# Fitting a nanobody to a predicted lactoylglutathione lyase

The surface this nanobody covers is a helix with neighbouring strands and loops, where acidic side chains lie beside a hydrophobic patch. It belongs to a predicted lactoylglutathione lyase from Gammaproteobacteria, and the sequence below may be one domain of that protein.

Target: MNSLSYLNIFSKDIERLSKFYCDVFGFKEIEESRSNYFIGFDTGVSKLGFSSFDAYDLLDIPKPVNEVKETHHVITFEANNIQEVDELTEKSIANGATLLKSPFNTYYGWYQSVLQDIDGNVYRISTM

Starting nanobody: EVQLVESGGGVVQPGGSLRLSCAASGFTFSDSFEYWYRQAAGIERELIASIFLGGYINYVDSVKGRFTISRDNSENTMYLQMNSLRAEDTGLYYCAKLFLKKNPETGYYTALGRVWGQGTLVTVSS

Computed backbone of the complex, before any changes:
């Protein structure tokens, strides 16, 4: 079975952005992977990485034309229950996240909130 | 400076009821997330009830159907009505508020600050 092993977020300040996710979610850093260009966290099933803008050249990825991002994807962090969705939402906002949508029940039966991190990346905290 | 003060704790028999109050002072603004937590001896503080924007309310399973959170904006007071109390409900009960600022351009919210109360003791004893 194939699996998603890493999601990488590009940031001009990987120390600042990774600290936000560590403070909100408490992910354990994969210290052996740490460099000036990369910080990685173990989220249990998969890994969350923060790559400096040097990675565009390193990987032959087209550089964005401007810094303003349109939303093309939404990162979902699975919570264990309704209470954890509420707690992580509060922690997110207390640590500088922007609340796009307060916790709500979806028509498909999930409970979730929608947020932006301190760099404007959209994520949700959800439980089925 | 905003302060939260809990009251209404006390000793009650199993099956009894208590109403906790959380009064805010120095507060004039409406947008907040509001919470009740409890802490039994030797256990980490547990979130038990929350009110979100628009009055959306949740409870942890262990209190659902027995406890009711509410607020009175005219009195800057949040309440926790506790019915059908059990011995395992014994603990120190804290209120908390996360105050929010609405960005007028986007309509989205960010934090102004979080405030905790000092706690009120509830003892359920047979």
């Amino acid at each position: 079975m194939n699996s998603l092993s890493y999601l990488n977020i590009f940031s001009k300040d990987i120390e600042r952005l990774s600290k936000f996710y560590c403070d909100v979610f408490g992910f354990k850093e994969i210290e052996e992977s740490r460099s000036n260009y990369f910080i990685g966290f173990d989220t249990g099933v998969s890994k969350l990485g923060f790559s400096s803008f040097d990675a565009y050249d390193l990987l032959d990825i087209p550089k964005p034309v401007n810094e303003v991002k349109e939303t093309h994807h939404v990162i979902t962090f699975e919570a264990n229950n309704i209470q954890e969705v509420d707690e992580l939402t509060e922690k997110s906002i207390a640590n500088g996240a922007t609340l796009l949508k307060s916790p709500f029940n979806t028509y498909y039966g999930w409970y979730q909130s929608v947020l932006q991190d301190i760099d404007g990346n959209v994520y949700r905290i959800s439980t089925m | 400076e905003v302060q939260l003060v809990e009251s209404g704790g006390g000793v009650v028999q199993p099956g009894g009821s208590l109403r906790l109050s959380c009064a805010a002072s120095g507060f004039t603004f409406s947008d907040s997330f509001e919470y009740w937590y409890r802490q039994a001896a030797g256990i980490e503080r547990e979130l038990i009830a929350s009110i979100f924007l628009g009055g959306y309310i949740n409870y942890v399973d262990s209190v659902k159907g027995r406890f009711t959170i509410s607020r009175d904006n005219s009195e800057n007071t949040m309440y926790l009505q506790m019915n059908s109390l059990r011995a395992e409900d014994t603990g120190l009960y804290y209120c908390a508020k996360l105050f929010l600022k609405k960005n007028p351009e986007t309509g989205y919210y960010t934090a102004l600050g979080r405030v905790w109360g000092q706690g009120t003791l509830v003892t359920v004893s047979s």

All structures and outcomes here come from a prediction model, not from measurement, and real binding may differ. Residues are numbered sequentially along each chain, not by an antibody scheme. Each design makes one substitution in the parent, the best nanobody so far.

## 1. Y56N

In CDR2, Y56 lies against target F104 and Y111 and hydrogen-bonds to target N105. What happens when a smaller asparagine replaces it?

Prediction: The design is more likely to bind, by the model, and becomes the parent. N56 only grazes target P103 and Y111, and some packing is lost elsewhere. However, binder N58 gains a hydrogen bond to target D86, and the backbone of binder Y59 gains one to target Q83. Removing the ring may let CDR2 settle better against the helix.

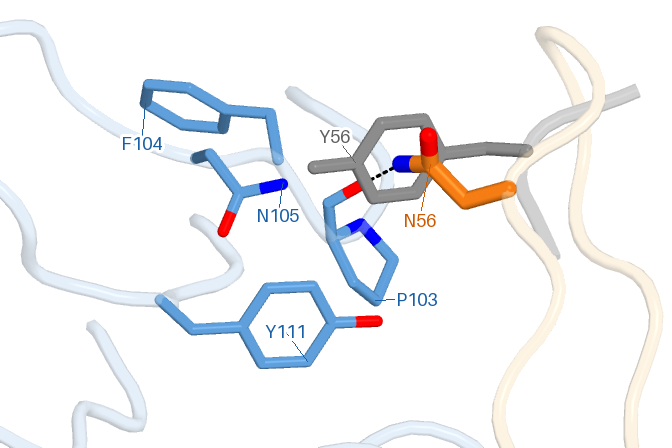
Y56N, with the old side chain in gray, the new one in orange, and target P103, F104, N105 and Y111 in blue. Throughout, dashed lines are the polar contacts of just the one model drawn; some don't hold up in repeat predictions, and the text doesn't count them.

## 2. Y59H

Y59 in CDR2 hydrogen-bonds to target Q83 through its backbone. Does changing its side chain to histidine matter?

Prediction: The substitution is predicted to weaken binding and is dropped. H59 makes no lasting target contact, although binder N58 gains packing against target Y111. The tyrosine may help position the backbone for its bond.

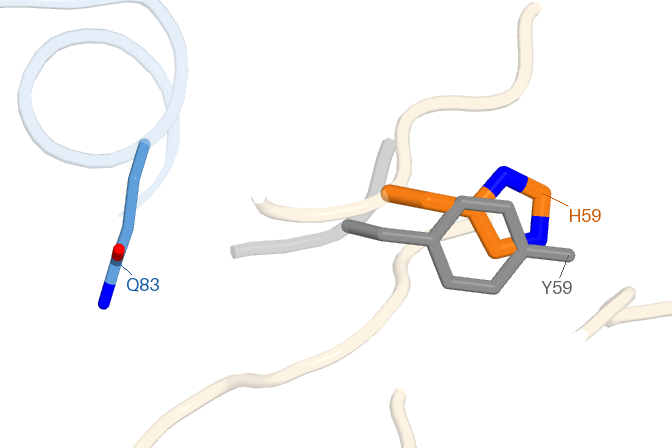
Y59H beside target Q83.

## 3. F33K

F33 in CDR1 rests on target I93 and L99. How does a flexible, positively charged lysine fare here?

Prediction: By the model, this design is far less likely to bind, so F33 stays. The nanobody can no longer be placed reliably on the target. A likely reason is the cost of burying a charge against hydrophobic side chains.

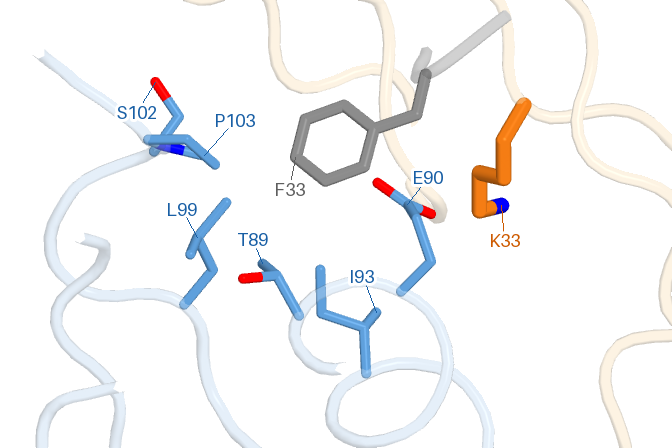
F33K with target T89, E90, I93 and L99.

## 4. F33I

Isoleucine is hydrophobic but smaller than phenylalanine. What follows when it replaces binder F33 against target I93 and L99?

Prediction: Predicted binding is about the same, and the parent is retained. I33 only brushes target I93, and binder Y109 loses its packing against target L99. This parent appears to tolerate a smaller nonpolar residue here.

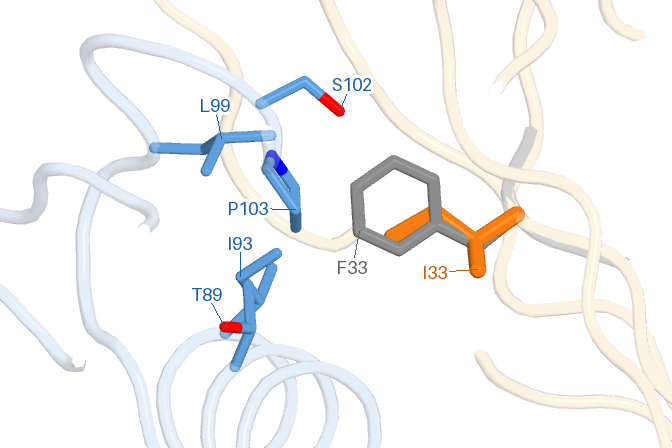
F33I with target T89, I93 and L99.

## 5. F52M

F52 in CDR2 sits against target D86 and P103. What does exchanging its ring for methionine do?

Prediction: F52M is predicted to strengthen binding and is carried forward. M52 keeps both partners, while binder F33 gains contact with target T89. A flexible nonpolar chain may fit between helix and loop more easily than a rigid ring.

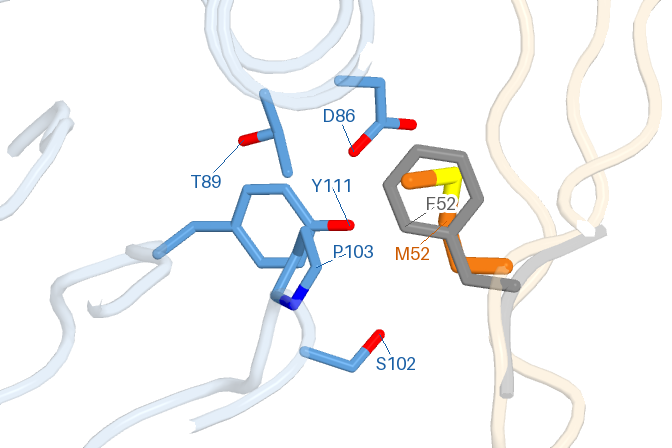
F52M among target D86, T89, S102, P103 and Y111.

## 6. L53I

L53 in CDR2 contacts target S102. What is the effect of isoleucine, which branches closer to the backbone?

Prediction: The design is about as likely to bind as its parent, by the model, and L53 stays. I53 makes only glancing contact with target S102, suggesting that close packing there contributes little.

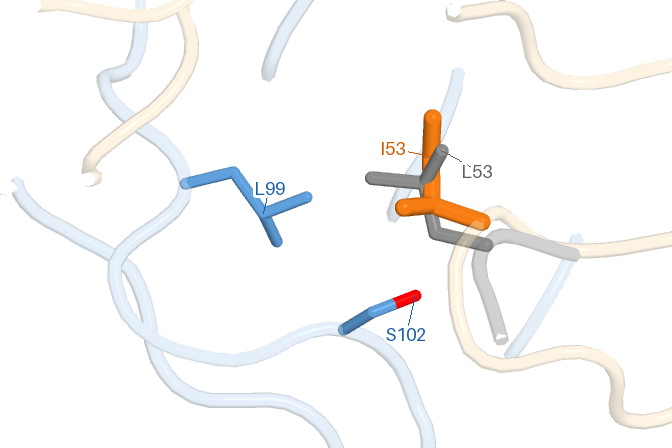
L53I near target L99 and S102.

## 7. N58S

N58 in CDR2 touches target I82 and hydrogen-bonds to target D86 and Y111. How does serine, a shorter polar residue, compare?

Prediction: Binding is predicted to weaken, so N58 is kept. S58 retains the bond to target D86 but loses the other partners, while binder R114 gains packing against target E90. Asparagine's longer amide probably bridges helix and strand in a way a hydroxyl cannot.

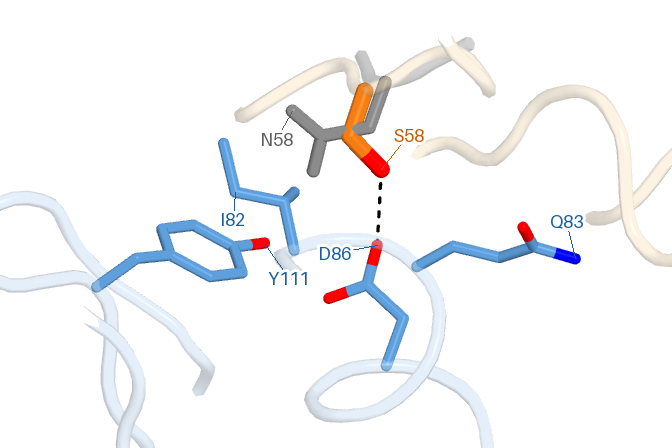
N58S with target I82, Q83, D86 and Y111.

## 8. Y108V

Y108 in CDR3 lies over the target strand at T98 and L100. What happens with a compact valine there?

Prediction: The model makes this design less likely to bind, and it is set aside. V108 touches the same residues, so no lost partner explains the result. The broad ring may simply cover the strand more fully.

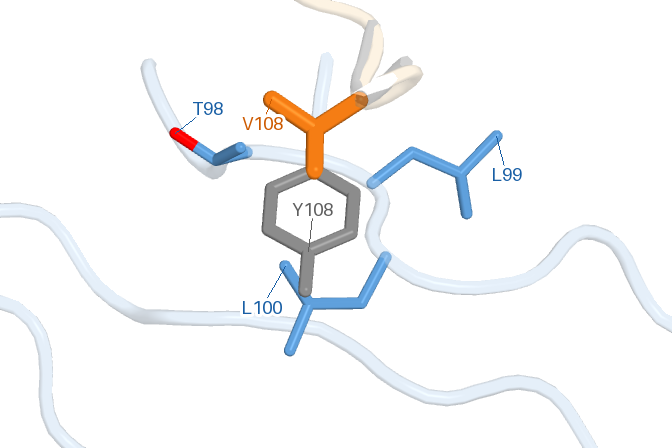
Y108V against target T98, L99 and L100.

## 9. Y109T

Y109 in CDR3 leans on target L99, and their backbones share a hydrogen bond. How does threonine, common in strands, fare in its place?

Prediction: The substitution is predicted to weaken binding greatly and is discarded. The model finds no dependable bound arrangement, so new contacts cannot be read. Threonine could in principle make the same backbone bond, which suggests that the ring helps hold CDR3 in shape.

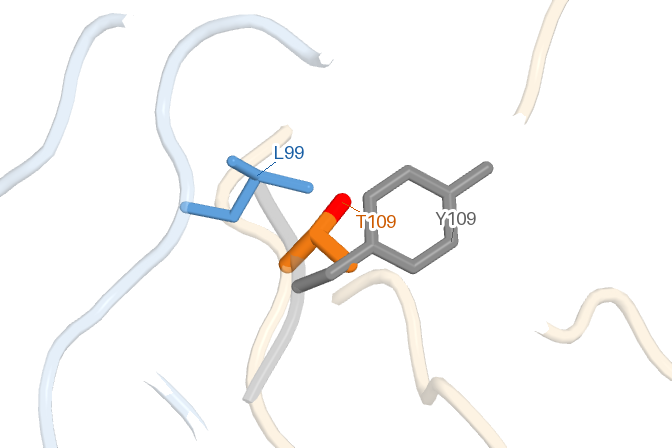
Y109T beside target L99.

## 10. S50D

S50 in CDR2 hydrogen-bonds to target D86. What results from making it an aspartate too?

Prediction: Modelled binding is essentially unchanged, and the parent keeps S50. D50 presses against target D86, replacing the hydrogen bond with a close pair of negative charges. Such charges normally repel, and the contacts do not explain the tolerance.

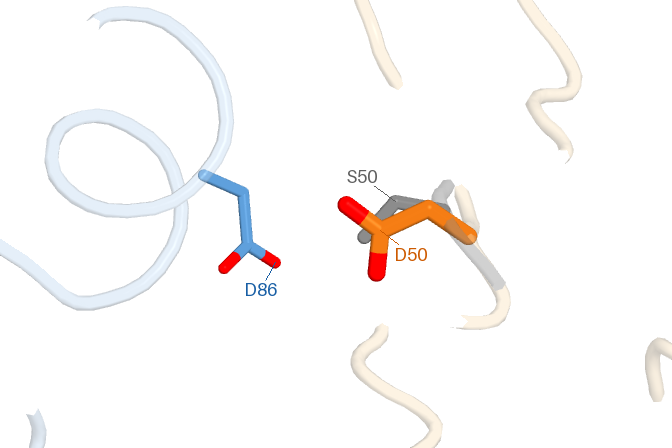
S50D beside target D86.

## 11. Y35H

Y35 in CDR1 rests against target E90. What does histidine's smaller, more polar ring do here?

Prediction: This design is less likely to bind, by the model, so Y35 remains. H35 keeps the contact and even adds a hydrogen bond to target E90. The contacts leave the result unexplained, though tyrosine may fill the space better.

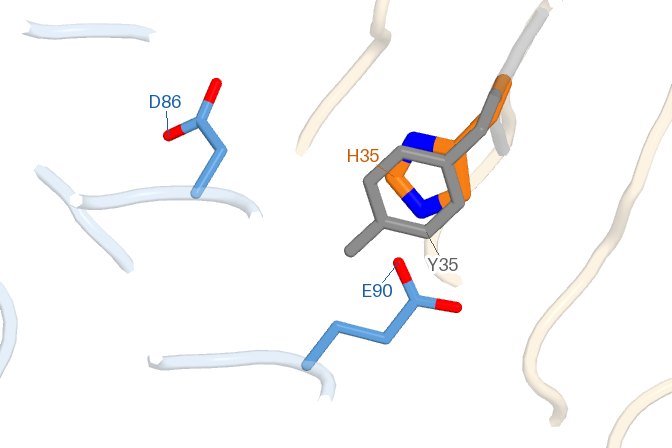
Y35H with target D86 and E90.

## 12. L100G

The binder's L100, in CDR3, touches target I93. What follows when glycine removes the side chain?

Prediction: Weaker binding is predicted, and leucine is retained. G100 has no persistent target contact. Binder Y109 now reaches target I93, but binder F33 loses target T89. Glycine probably gives up hydrophobic cover and may also loosen the loop.

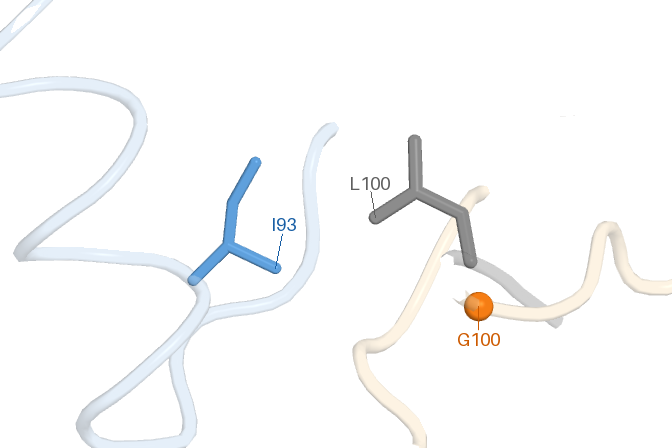
L100G near target I93.

## 13. L53F

Binder L53 sits against S102 in a target loop. How does a larger, aromatic phenylalanine compare?

Prediction: L53F is predicted to weaken binding and is not kept. F53 still touches target S102, so the contacts offer no clear cause. The ring may be awkward to accommodate where leucine and isoleucine both fit.

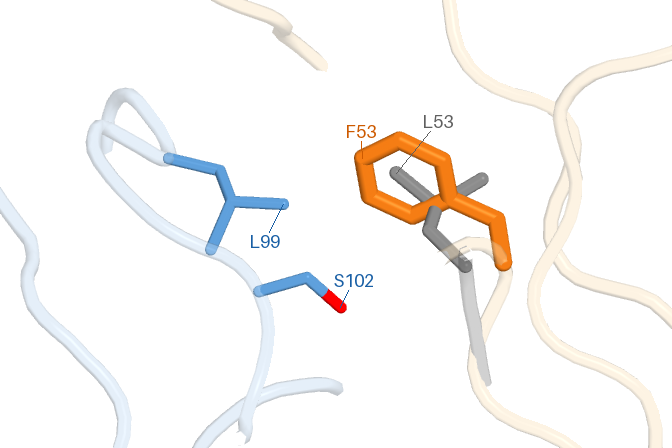
L53F with target L99 and S102.

## 14. L53K

Target S102, the partner of binder L53, is polar. What happens when lysine replaces that leucine?

Prediction: By the model, the nanobody is less likely to bind, and L53 again stays. K53 only skims target L99 and S102. Isoleucine loosened contact without a penalty, so the likelier cost is bringing a charge near hydrophobic target L99.

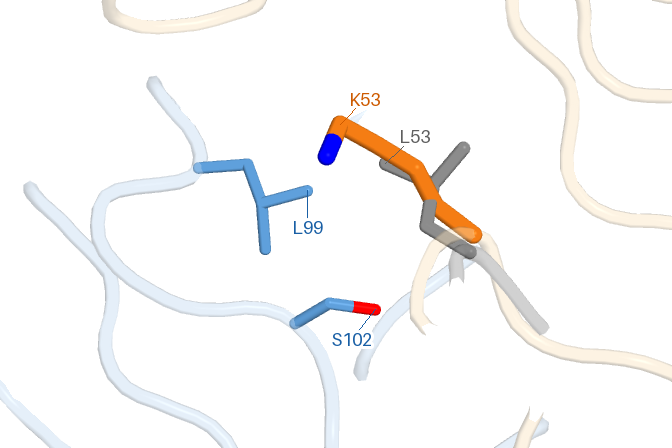
L53K with target L99 and S102.

## 15. L98F

L98 in CDR3 meets the target helix at E90, I93 and A94. What does phenylalanine do in this position?

Prediction: The design is more likely to bind, by the model, and becomes the parent. F98 keeps the same partners, and binder Y35 gains a hydrogen bond to target E90. The flat ring may cover the helix better and help align that bond.

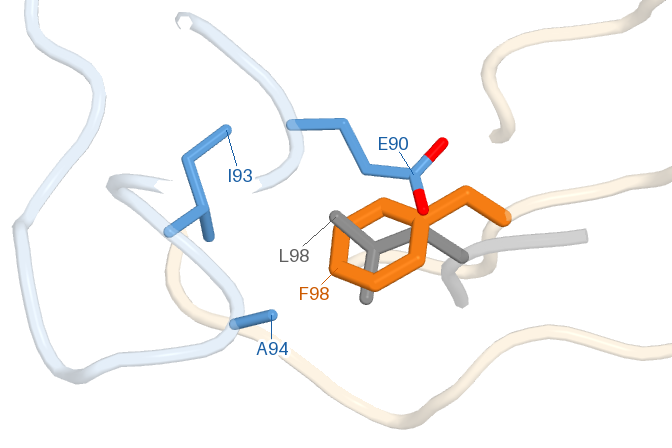
L98F against target E90, I93 and A94.

## 16. F98M

Binder F98 now covers target E90, I93 and A94. How does a flexible methionine compare?

Prediction: Binding is predicted to weaken, so F98 stays. M98 touches target E90 and A94 but misses I93, and the bond from binder Y35 to target E90 disappears. With leucine also less favored, the ring's shape seems to matter beyond hydrophobicity alone.

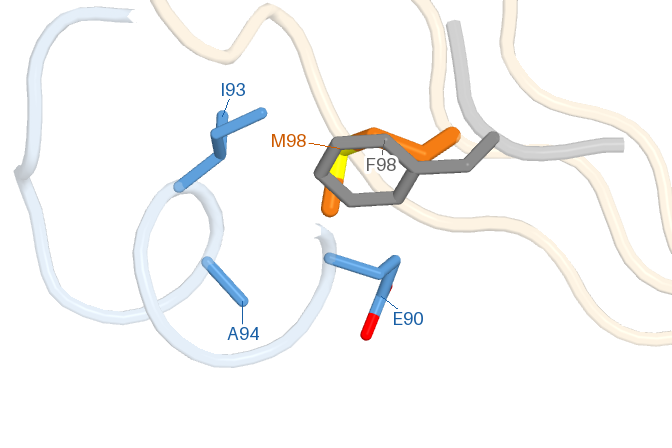
F98M against target E90, I93 and A94.

## 17. R114K

R114 in CDR3 forms a salt bridge with target E90. Does it matter if lysine supplies the charge?

Prediction: The model shows little change in the likelihood of binding, and R114 is retained. K114 preserves the salt bridge and also lies against target E90. Either positive side chain appears to serve.

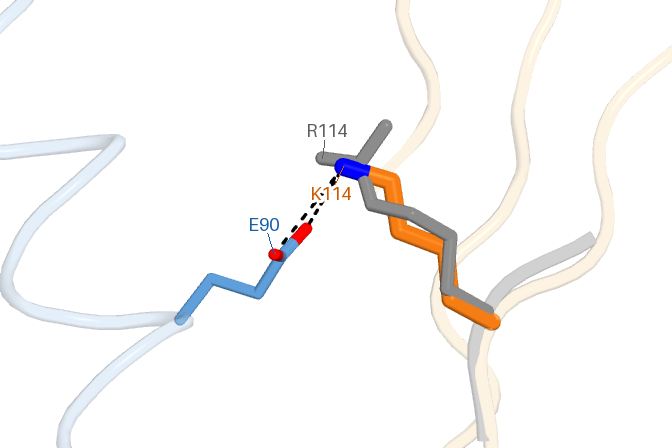
R114K beside target E90.

## 18. F33I

In the current parent, binder F33 contacts target T89, E90, I93 and L99. What does isoleucine do in this setting?

Prediction: This time the design is far less likely to bind, by the model, and F33 stays. I33 holds no stable target contact, and binder framework residues L47 and V60 both lose target Q83. Since design 4, the parent has gained F52M and L98F. Either or both may have made the fit more dependent on the ring.

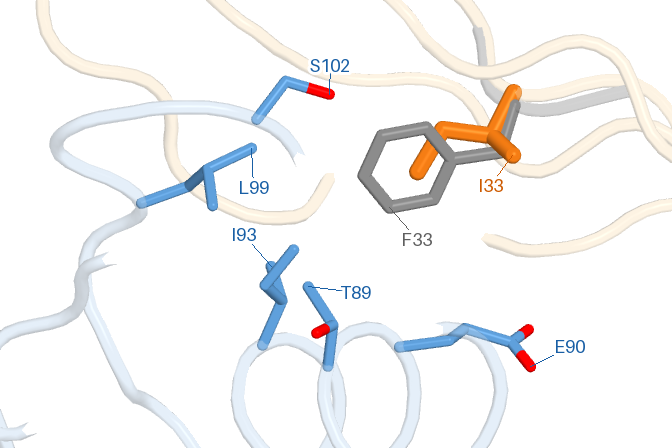
F33I among target T89, E90, I93, L99 and S102.

## What this target wants from a binder

The best nanobody is design 15, carrying Y56N, F52M and L98F. By the model it is far more likely to bind than the starting nanobody, although confidence in its interface is moderate.

Final nanobody: EVQLVESGGGVVQPGGSLRLSCAASGFTFSDSFEYWYRQAAGIERELIASIMLGGNINYVDSVKGRFTISRDNSENTMYLQMNSLRAEDTGLYYCAKFFLKKNPETGYYTALGRVWGQGTLVTVSS

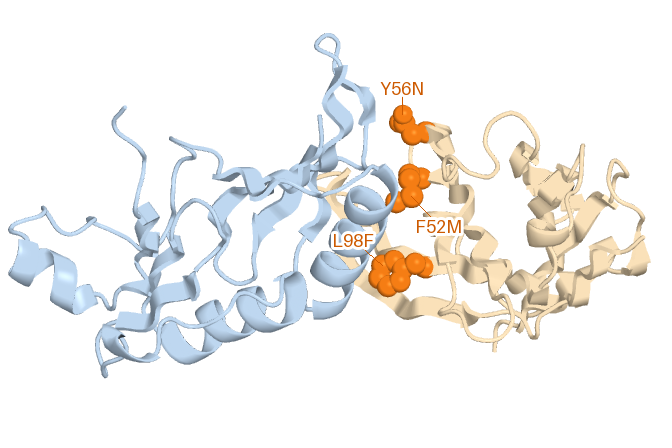
The final complex, with the target in pale blue, the binder in pale orange, and the side chains from Y56N, F52M and L98F as orange spheres.

The predictions favor aromatic cover of the target's helix and adjacent strand. Binder F33 and F98 meet target I93, supported by binder L100, while binder Y108 and Y109 lie along the strand around target L99. In CDR2, they favor flexible methionine at 52, a medium aliphatic residue at 53, and asparagine over tyrosine at 56.

Polar contacts complete the modelled interface. Binder N58 links target D86 and Y111, the backbone of binder Y59 bonds to target Q83, and binder Y35 and a positive residue at 114 engage target E90. Binder position 50 accepts serine or aspartate.

The predictions argue most strongly against lysine at binder position 33, threonine at 109 and, in the final setting, isoleucine at 33. They also disfavor the smaller residues tried at 35, 58, 59, 100 and 108, methionine at 98, and phenylalanine or lysine at 53. A substitution that looks harmless in one parent needs checking again in the next.